Mutating an antibody Fv against a Bacillales phage protein

The starting design is an antibody Fv with no reliably predicted way of sitting on its target, a phage protein from Bacillales. All structures and binding outcomes here come from computation, not measurement.

Target sequence: MLTKFTEFDVAFAKQALRIEQDWTEDDIELAFFIEAARDFIRTHSQRTDAELDERPMASALVVKMVSDLYYGRSATGKVGFDVIFDNYLKLLRTFNI

Starting design: VH: EVQLVESGGGLVQPGGSLRLSCAASGFTIGKKVMTWVRQAPGKGLEWVSYIIRRPDYTYYADSVKGRFTISRDNSKNTLYLQMNSLRAEDTAVYYCARVSFLNKTPGMDVWGQGTLVTVSS VL: DIQMTQSPSSLSASVGDRVTITCQASQDISSKLNWYQQKPGKAPKLLIYDATKLQTGVPSRFSGSGSGTDFTFTISSLQPEDIATYYCQQTRRIPLTFGQGTKVEIK

Computed backbone of the complex, before any changes:
């Protein structure tokens, strides 16, 4: 079950990634990964937050992006968020976001 | 003692390049979110860039995107800002800072002393 | 981007006076707001995070309040060492934007 796009926070990210809530060592990174994912989706979908809240697959993409960033599972192995954006551009279309 | 020390500032002509360094002590930068913030003479604070610990995930303000590159060398515990195609409006004191998560809020809790970059003909 | 507007741009007050600075966000940022102090010629220093929480080592004469779009920073009794420019910063969305600053001087 996914939280709305605008309500996605560090606590929910930990739940989705099965990280213990009292493990706070990675909170700052998770916060930034969440905001990076949201910024990407806003920019490239050209949708409002209200519209994205109506699209559960927007939140699913946030989870996938945060998981990939957190665990380092970039398909290319290259550094920098800009390098992995092309893969997520395809997912925006596939998920009809 | 936790400390950040910037260096590498100076006078440069428009179109030139500089690399700023930020040496950290008392903590490991490879496990932190690090940022550059600049301040034009007599003006307010402006965010420039962030870097996150694994791998180098980077973010830039629109005003510097494509011209500036943030990076770090974890073996030297040092953050860098490569500034290319410099413009007069890039004239500022450049601060590096550490970002921590404070009661679910990001905060820049450690700052360096700043290094001045002047871009002038 | 979320715009942060501070008021006033500058003020002068006497030692012992209560000083109030406001910060308005262009959209709802909940409590995601920090306050920084920058003394002349020095780097900024974090004073208050999450709108109301004092950073370690910050004197209790400093306080913050507000949520949503309207925030207030207060110095209950101004001291000579409080001469500085004060900045708010929203932390709800990247980029983490600052207010334009409020310069505080002693009469």
């Amino acid at each position: 079950m996914l939280t709305k796009f605008t309500e996605f926070d560090v606590a929910f990210a930990k739940q989705a990634l099965r990280i213990e809530q009292d493990w706070t060592e990675d909170d700052i990174e998770l916060a930034f990964f969440i905001e990076a994912a949201r910024d990407f989706i806003r920019t490239h979908s050209q949708r409002t937050d209200a519209e994205l809240d109506e699209r559960p697959m927007a939140s699913a993409l946030v989870v996938k992006m945060v998981s990939d960033l957190y665990y380092g599972r970039s398909a290319t192995g290259k550094v920098g968020f800009d390098v992995i954006f092309d893969n997520y551009l395809k997912l925006l279309r596939t998920f009809n976001i | 003692e936790v400390q950040l020390v910037e260096s590498g500032g100076g006078l440069v002509q428009p179109g030139g390049s500089l690399r700023l360094s930020c040496a950290a002590s008392g903590f490991t930068i490879g496990k932190k979110v690090m940022t550059w913030v600049r301040q034009a003479p007599g003006k307010g604070l402006e965010w420039v860039s962030y870097i996150i610990r694994r791998p180098d995930y980077t973010y830039y303000a629109d005003s510097v995107k494509g011209r500036f590159t943030i990076s770090r060398d974890n073996s030297k515990n040092t953050l860098y800002l490569q500034m290319n195609s410099l413009r007069a409006e890039d004239t500022a004191v450049y601060y590096c800072a550490r970002v921590s998560f404070l009661n679910k809020t990001p905060g820049m809790d450690v700052w360096g002393q700043g290094t001045l970059v002047t871009v002038s003909s | 981007d979320i715009q942060m507007t501070q008021s006033p741009s500058s003020l002068s007050a006497s030692v012992g006076d209560r000083v109030t600075i406001t910060c308005q966000a262009s959209q709802d940022i909940s409590s995601k707001l920090n306050w920084y102090q920058q003394k002349p010629g020095k780097a900024p220093k974090l004073l208050i995070y999450d709108a109301t929480k004092l950073q370690t080592g910050v004197p209790s004469r400093f306080s913050g309040s507000g949520s949503g779009t309207d925030f207030t920073f207060t110095i209950s009794s101004l001291q000579p060492e409080d001469i500085a420019t004060y900045y708010c910063q929203q932390t709800r969305r990247i980029p983490l934007t600052f207010g334009q600053g409020t310069k505080v001087e002693i009469k």

Binder residues carry H: for the heavy chain or L: for the light chain and are numbered sequentially along each, not by an antibody scheme. Residues without a prefix are the target's. Each variant is made from the template, the best design so far.

Problem. Rate L to P at position L:96, in CDR-L3, as positive, negative or null for predicted affinity. With the template's pose uncertain, the leucine has no known partners.

Solution. Negative, most likely, so the leucine stays. Proline restricts the backbone, but the variant's pose is also uncertain, and contacts cannot explain the loss.

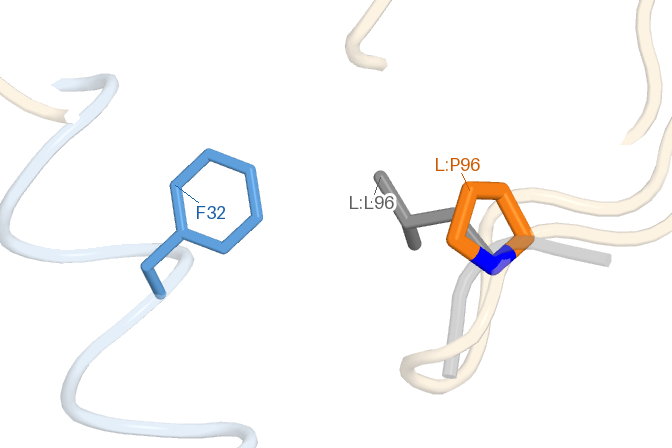
L to P at L:96 with target F32, showing the old side chain in gray, the new in orange and target residues in blue. These views use one predicted model apiece and draw its polar contacts as dashes; a bond that most other predictions lack is treated as absent in the text.

Problem. Good or bad for binding: Y to D at position H:57, in CDR-H2?

Solution. Bad, by prediction, and the template stands. No dependable pose emerges. Trading a large aromatic ring for a small acid may remove useful packing surface.

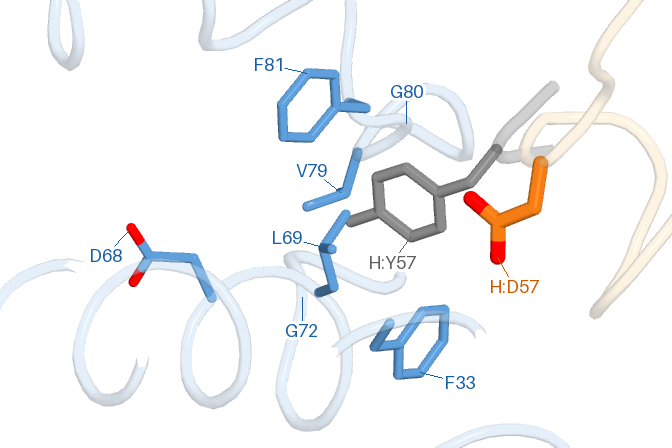
Y to D at H:57, with target F33, L69, V79 and F81.

Problem. Do P to Y at position H:55 in CDR-H2, plus V to W at H:99 and F to R at H:101 in CDR-H3, give better affinity than the template has?

Solution. No, predicted affinity is poorer, and none is kept. The set adds bulk and a positive charge, but the binder's placement stays unresolved and no single mutation can be blamed.

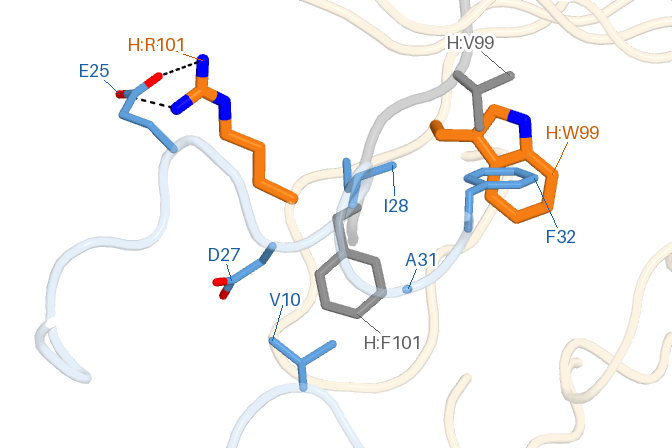
F to R at H:101 and V to W at H:99, with target D27, I28, A31 and F32.

Problem. Does G to A at position H:107, in CDR-H3, make this Fv a weaker binder?

Solution. Yes, it is predicted to be weaker, so glycine remains. There are no trustworthy contacts to consult. The loop may need glycine's backbone freedom.

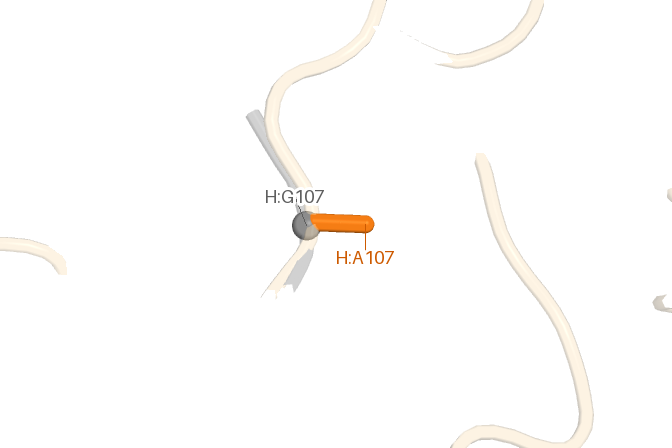
G to A at H:107, with the two binders superimposed and no target residue near enough to draw.

Problem. Suppose R to E at position L:93, in CDR-L3, were present. Would the Fv become a poorer binder?

Solution. Yes, a poorer one in the prediction, and arginine is retained. An added acid may be unwelcome on a target rich in acidic residues, though without a settled pose this is conjecture.

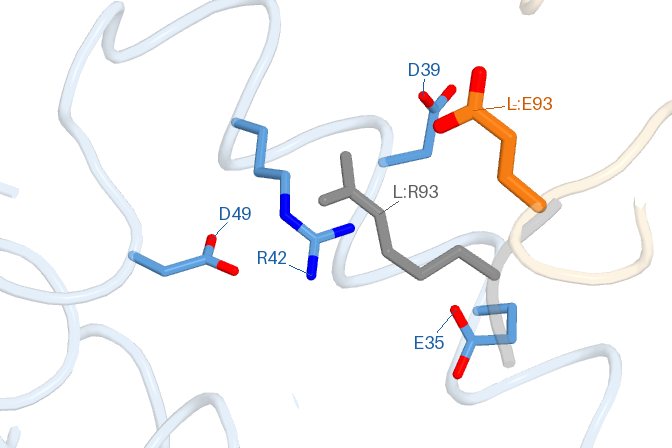
R to E at L:93, with target E35, D39, R42 and D49.

Problem. Explain whether affinity is gained or lost with Y to F at position H:57, S to W at H:100 and R to N at L:92.

Solution. The variant loses predicted affinity and is dropped. It removes a hydroxyl from CDR-H2, adds bulk to CDR-H3 and takes a charge from CDR-L3. These effects cannot be separated, and the pose remains unclear.

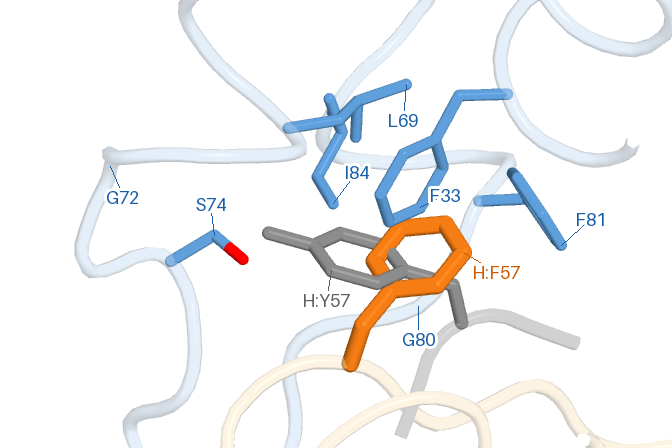
Y to F at H:57, with target F33, L69, F81 and I84.

Problem. Rate this CDR-H2 set as positive, negative or null for affinity: P to L at position H:55, D to R at H:56 and Y to R at H:59.

Solution. Negative, according to the prediction, so the template is unchanged. Losing a proline and gaining two arginines could alter both the shape and the charge of the loop, but no reliable interface shows which matters.

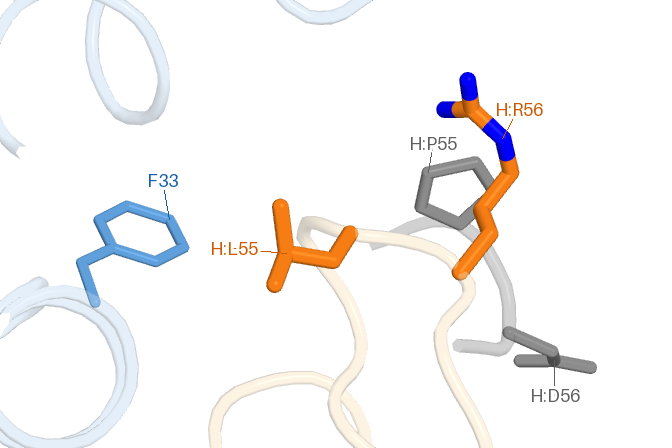
P to L at H:55 and D to R at H:56, with the binders superimposed beside target F33.

Problem. Good or bad for binding: I to L at position H:52, F to L at H:101 and K to S at L:53? None of the old residues has established contacts.

Solution. Good, by a large predicted margin, and all three enter the template. The Fv now takes a definite position on a mostly helical surface. H:L52 lies against target E29, F32 and F33, and H:L101 against D27 and I28, while L:S53 in CDR-L2 makes no lasting contact. The leucines plausibly fit this surface better than a beta-branched isoleucine and a bulky phenylalanine, but the credit belongs to the set.

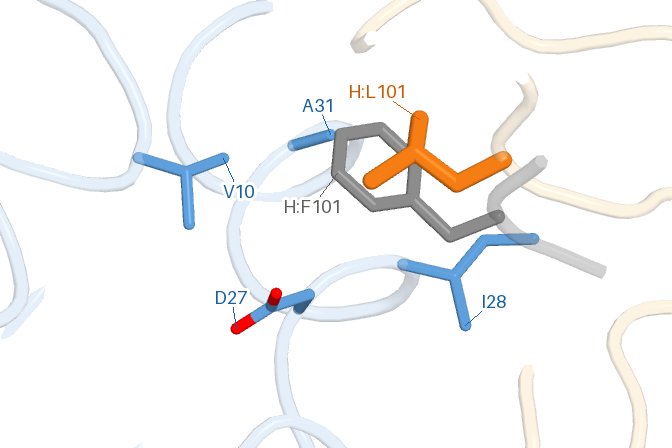
F to L at H:101, with target V10, D27, I28 and A31.

Problem. Do V to M at position H:33, R to L at H:53 and Y to S at H:57 give better affinity than the template has? H:V33 touches target I28 and F32. H:R53 hydrogen-bonds to the E25 backbone, forms a salt bridge with D26, and meets E29 through packing and a backbone hydrogen bond. H:Y57 nestles among F33, L69, V79, G80, F81 and I84 and hydrogen-bonds to the L69 backbone.

Solution. No, predicted affinity is far poorer, and the variant is discarded. The defined pose disappears. Serine probably cannot fill the tyrosine's hydrophobic site, leucine lacks arginine's polar tip, and methionine may crowd the valine's space. Any or all could contribute.

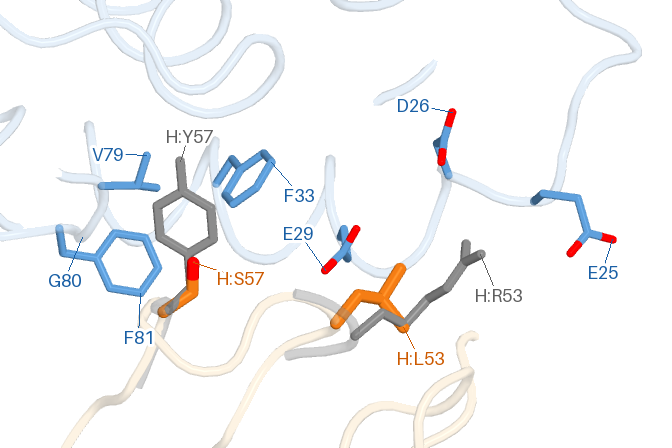
Y to S at H:57 and R to L at H:53, overlaid on the template's pose with target E25, D26, E29, F33 and F81.

Problem. Does P to S at position L:95 make the Fv a weaker binder? This CDR-L3 proline has no consistent contact with the target.

Solution. No, a stronger one is predicted, and this variant becomes the template. Serine makes no consistent contact either, but its neighbour L:I94 now reaches target A36 and D39. Releasing the proline's constraint may let the loop settle against the helix.

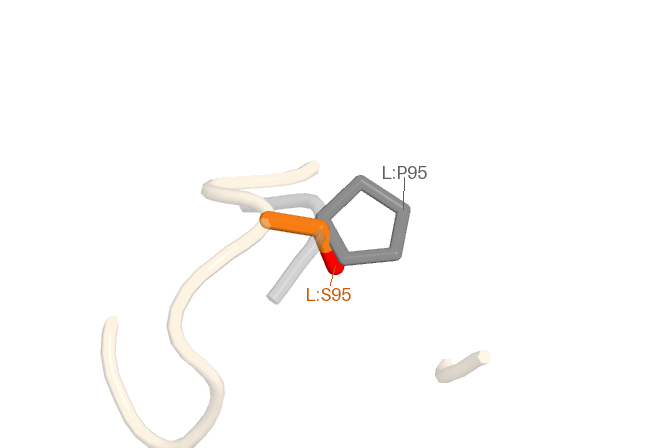
P to S at L:95, with no target residue near enough to draw.

Problem. Suppose L to P at position L:96 were present in this template, where the leucine has no stable target contact. Would the Fv become a poorer binder?

Solution. No, a better one by prediction, and the mutation is carried forward. Proline also lacks a stable target contact, so contacts do not explain the gain. The same mutation is unfavorable in the starting design, which shows that context matters. Perhaps proline shapes the loop usefully after L:S95 but awkwardly after another proline, although the two backgrounds also differ elsewhere.

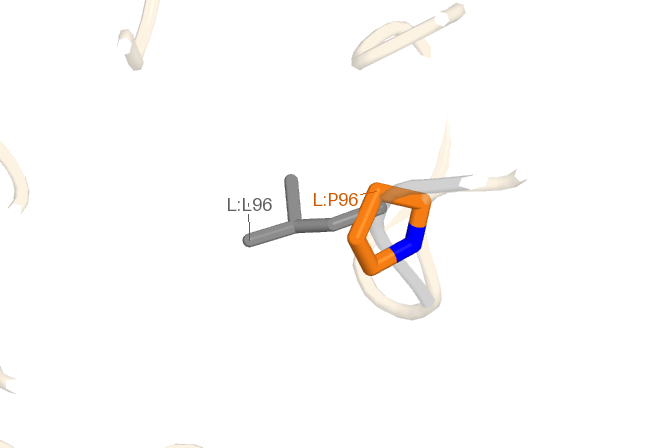
L to P at L:96, with no target residue within drawing range.

Problem. Explain whether Y to K at position H:50 gains or loses affinity. This CDR-H2 tyrosine rests against target F32.

Solution. It loses a great deal of predicted affinity, so tyrosine stays. Lysine still touches F32, and salt bridges appear from H:R53 to target E29 and from L:R93 to D39. However, H:L52 and H:Y57 lose F81, and H:D56 loses V79. A charged, flexible chain is probably a poor substitute for a ring beside F32, and the new salt bridges do not seem to repay the lost packing.

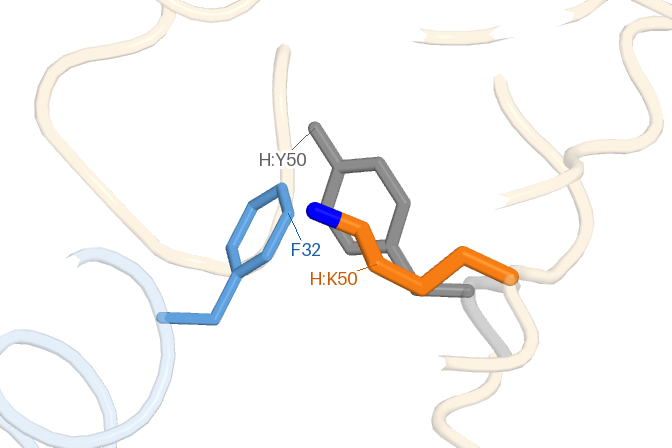
Y to K at H:50, with target F32.

Problem. Rate V to L at position H:33 as positive, negative or null for affinity. This CDR-H1 valine contacts target I28 and F32.

Solution. Negative, the prediction says, and valine is kept. Leucine touches the same residues, and H:R54 gains a hydrogen bond to the target L69 backbone, but H:L52 parts from F81 and H:V99 from F32. The longer side chain probably nudges neighbouring residues out of their packing positions.

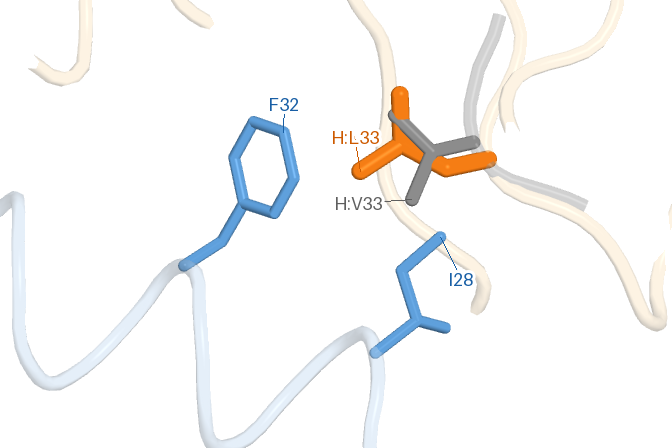
V to L at H:33, with target I28 and F32.

Problem. Good or bad for binding: L to I at position H:101? The leucine lies across target D27, I28 and A31.

Solution. Bad for predicted binding, so leucine remains. Isoleucine holds on to I28 alone. The two are alike in size and hydrophobicity, which points to shape: branching nearer the backbone seems to cover less of the helix.

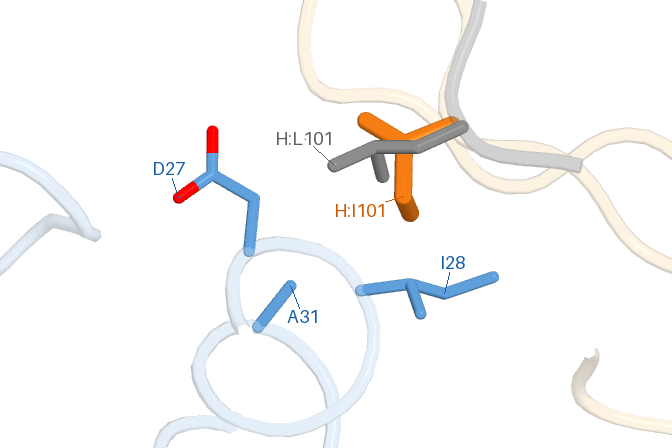
L to I at H:101, with target D27, I28 and A31.

Problem. Does R to K at position H:53 give better affinity than the template has? Here the arginine hydrogen-bonds to the target E25 backbone and meets E29 through packing and a backbone hydrogen bond.

Solution. No, predicted affinity is about equal, and the template keeps arginine. Lysine reproduces these contacts, suggesting that either long, positive side chain suits this acidic stretch.

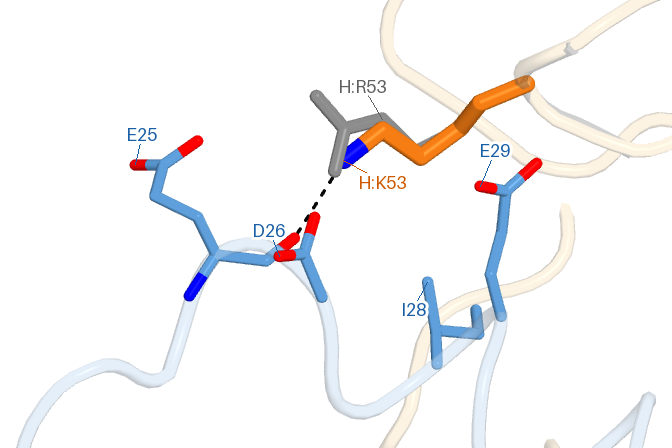
R to K at H:53, with target E25, D26, I28 and E29.

Problem. Do L to H at position H:52, R to N at H:53 and D to M at H:56 make the Fv a weaker binder? H:L52 touches target E29, F32, F33 and F81, H:R53 engages E25 and E29, and H:D56 leans on V79.

Solution. Yes, far weaker in the prediction, and none is adopted. H:H52 keeps E29, F32 and F33 but loses F81. H:N53 only grazes E29, and H:M56 just brushes G77 and K78. H:Y57 loses F81 and I84, while H:Y59 gains packing with A36 but gives up its hydrogen bond to D39. A more polar residue at H:52 and a shorter one at H:53 may loosen the whole loop, though each mutation's share is unknown.

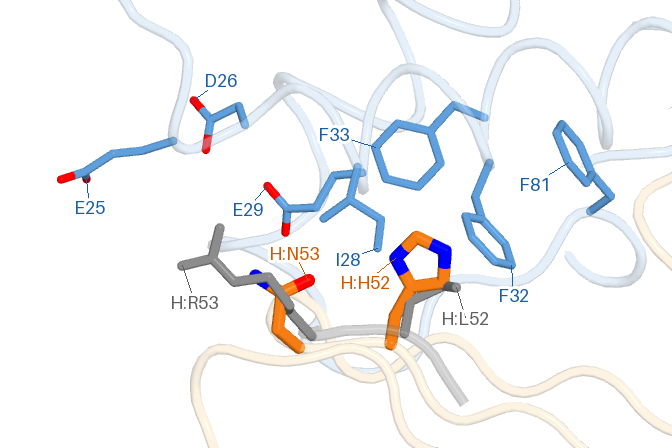
L to H at H:52 and R to N at H:53, with target E25, E29, F32, F33 and F81.

The best design overall carries I to L at H:52, F to L at H:101, K to S at L:53, P to S at L:95 and L to P at L:96. Its interface is modelled with confidence, and it is predicted to bind far better than the start.

Final design: VH: EVQLVESGGGLVQPGGSLRLSCAASGFTIGKKVMTWVRQAPGKGLEWVSYILRRPDYTYYADSVKGRFTISRDNSKNTLYLQMNSLRAEDTAVYYCARVSLLNKTPGMDVWGQGTLVTVSS VL: DIQMTQSPSSLSASVGDRVTITCQASQDISSKLNWYQQKPGKAPKLLIYDATSLQTGVPSRFSGSGSGTDFTFTISSLQPEDIATYYCQQTRRISPTFGQGTKVEIK

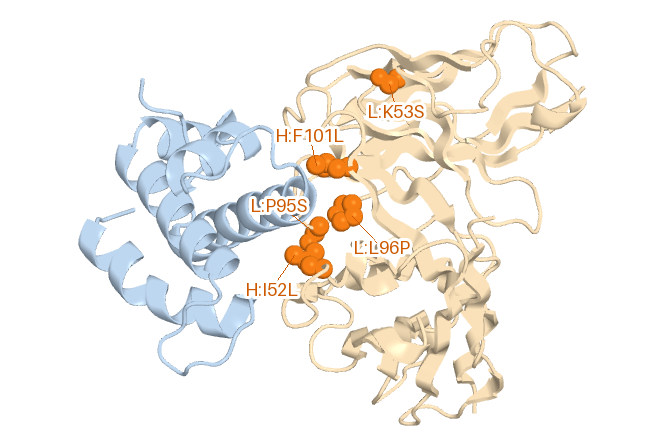
The whole final complex, with the target in pale blue, the binder in pale orange and side chains that differ from the start as orange spheres.

The predictions favor a binder that surrounds target F32 with well-fitted hydrophobic and aromatic side chains: H:V33, H:Y50, H:L52, H:V99, H:P106 and L:I94. Fit matters as much as chemistry, with valine preferred over leucine at H:33, and leucine over isoleucine at H:101 beside target I28. CDR-H2 also covers the patch around F33 and F81, using leucine at H:52 and tyrosines at H:57 and H:59 that both pack and form hydrogen bonds.

At the polar edges, the predictions favor arginine or lysine at H:53, near target E25 and E29, and arginine over glutamate at L:93, which pairs with D49 in the final model despite lying close to R42. Serine followed by proline at L:95 and L:96 appears to help indirectly, through loop shape. They disfavor a charge in place of the ring at H:50 or H:57, extra bulk at H:33, and changes that draw CDR-H2 away from F81, even when new salt bridges or hydrogen bonds come in exchange.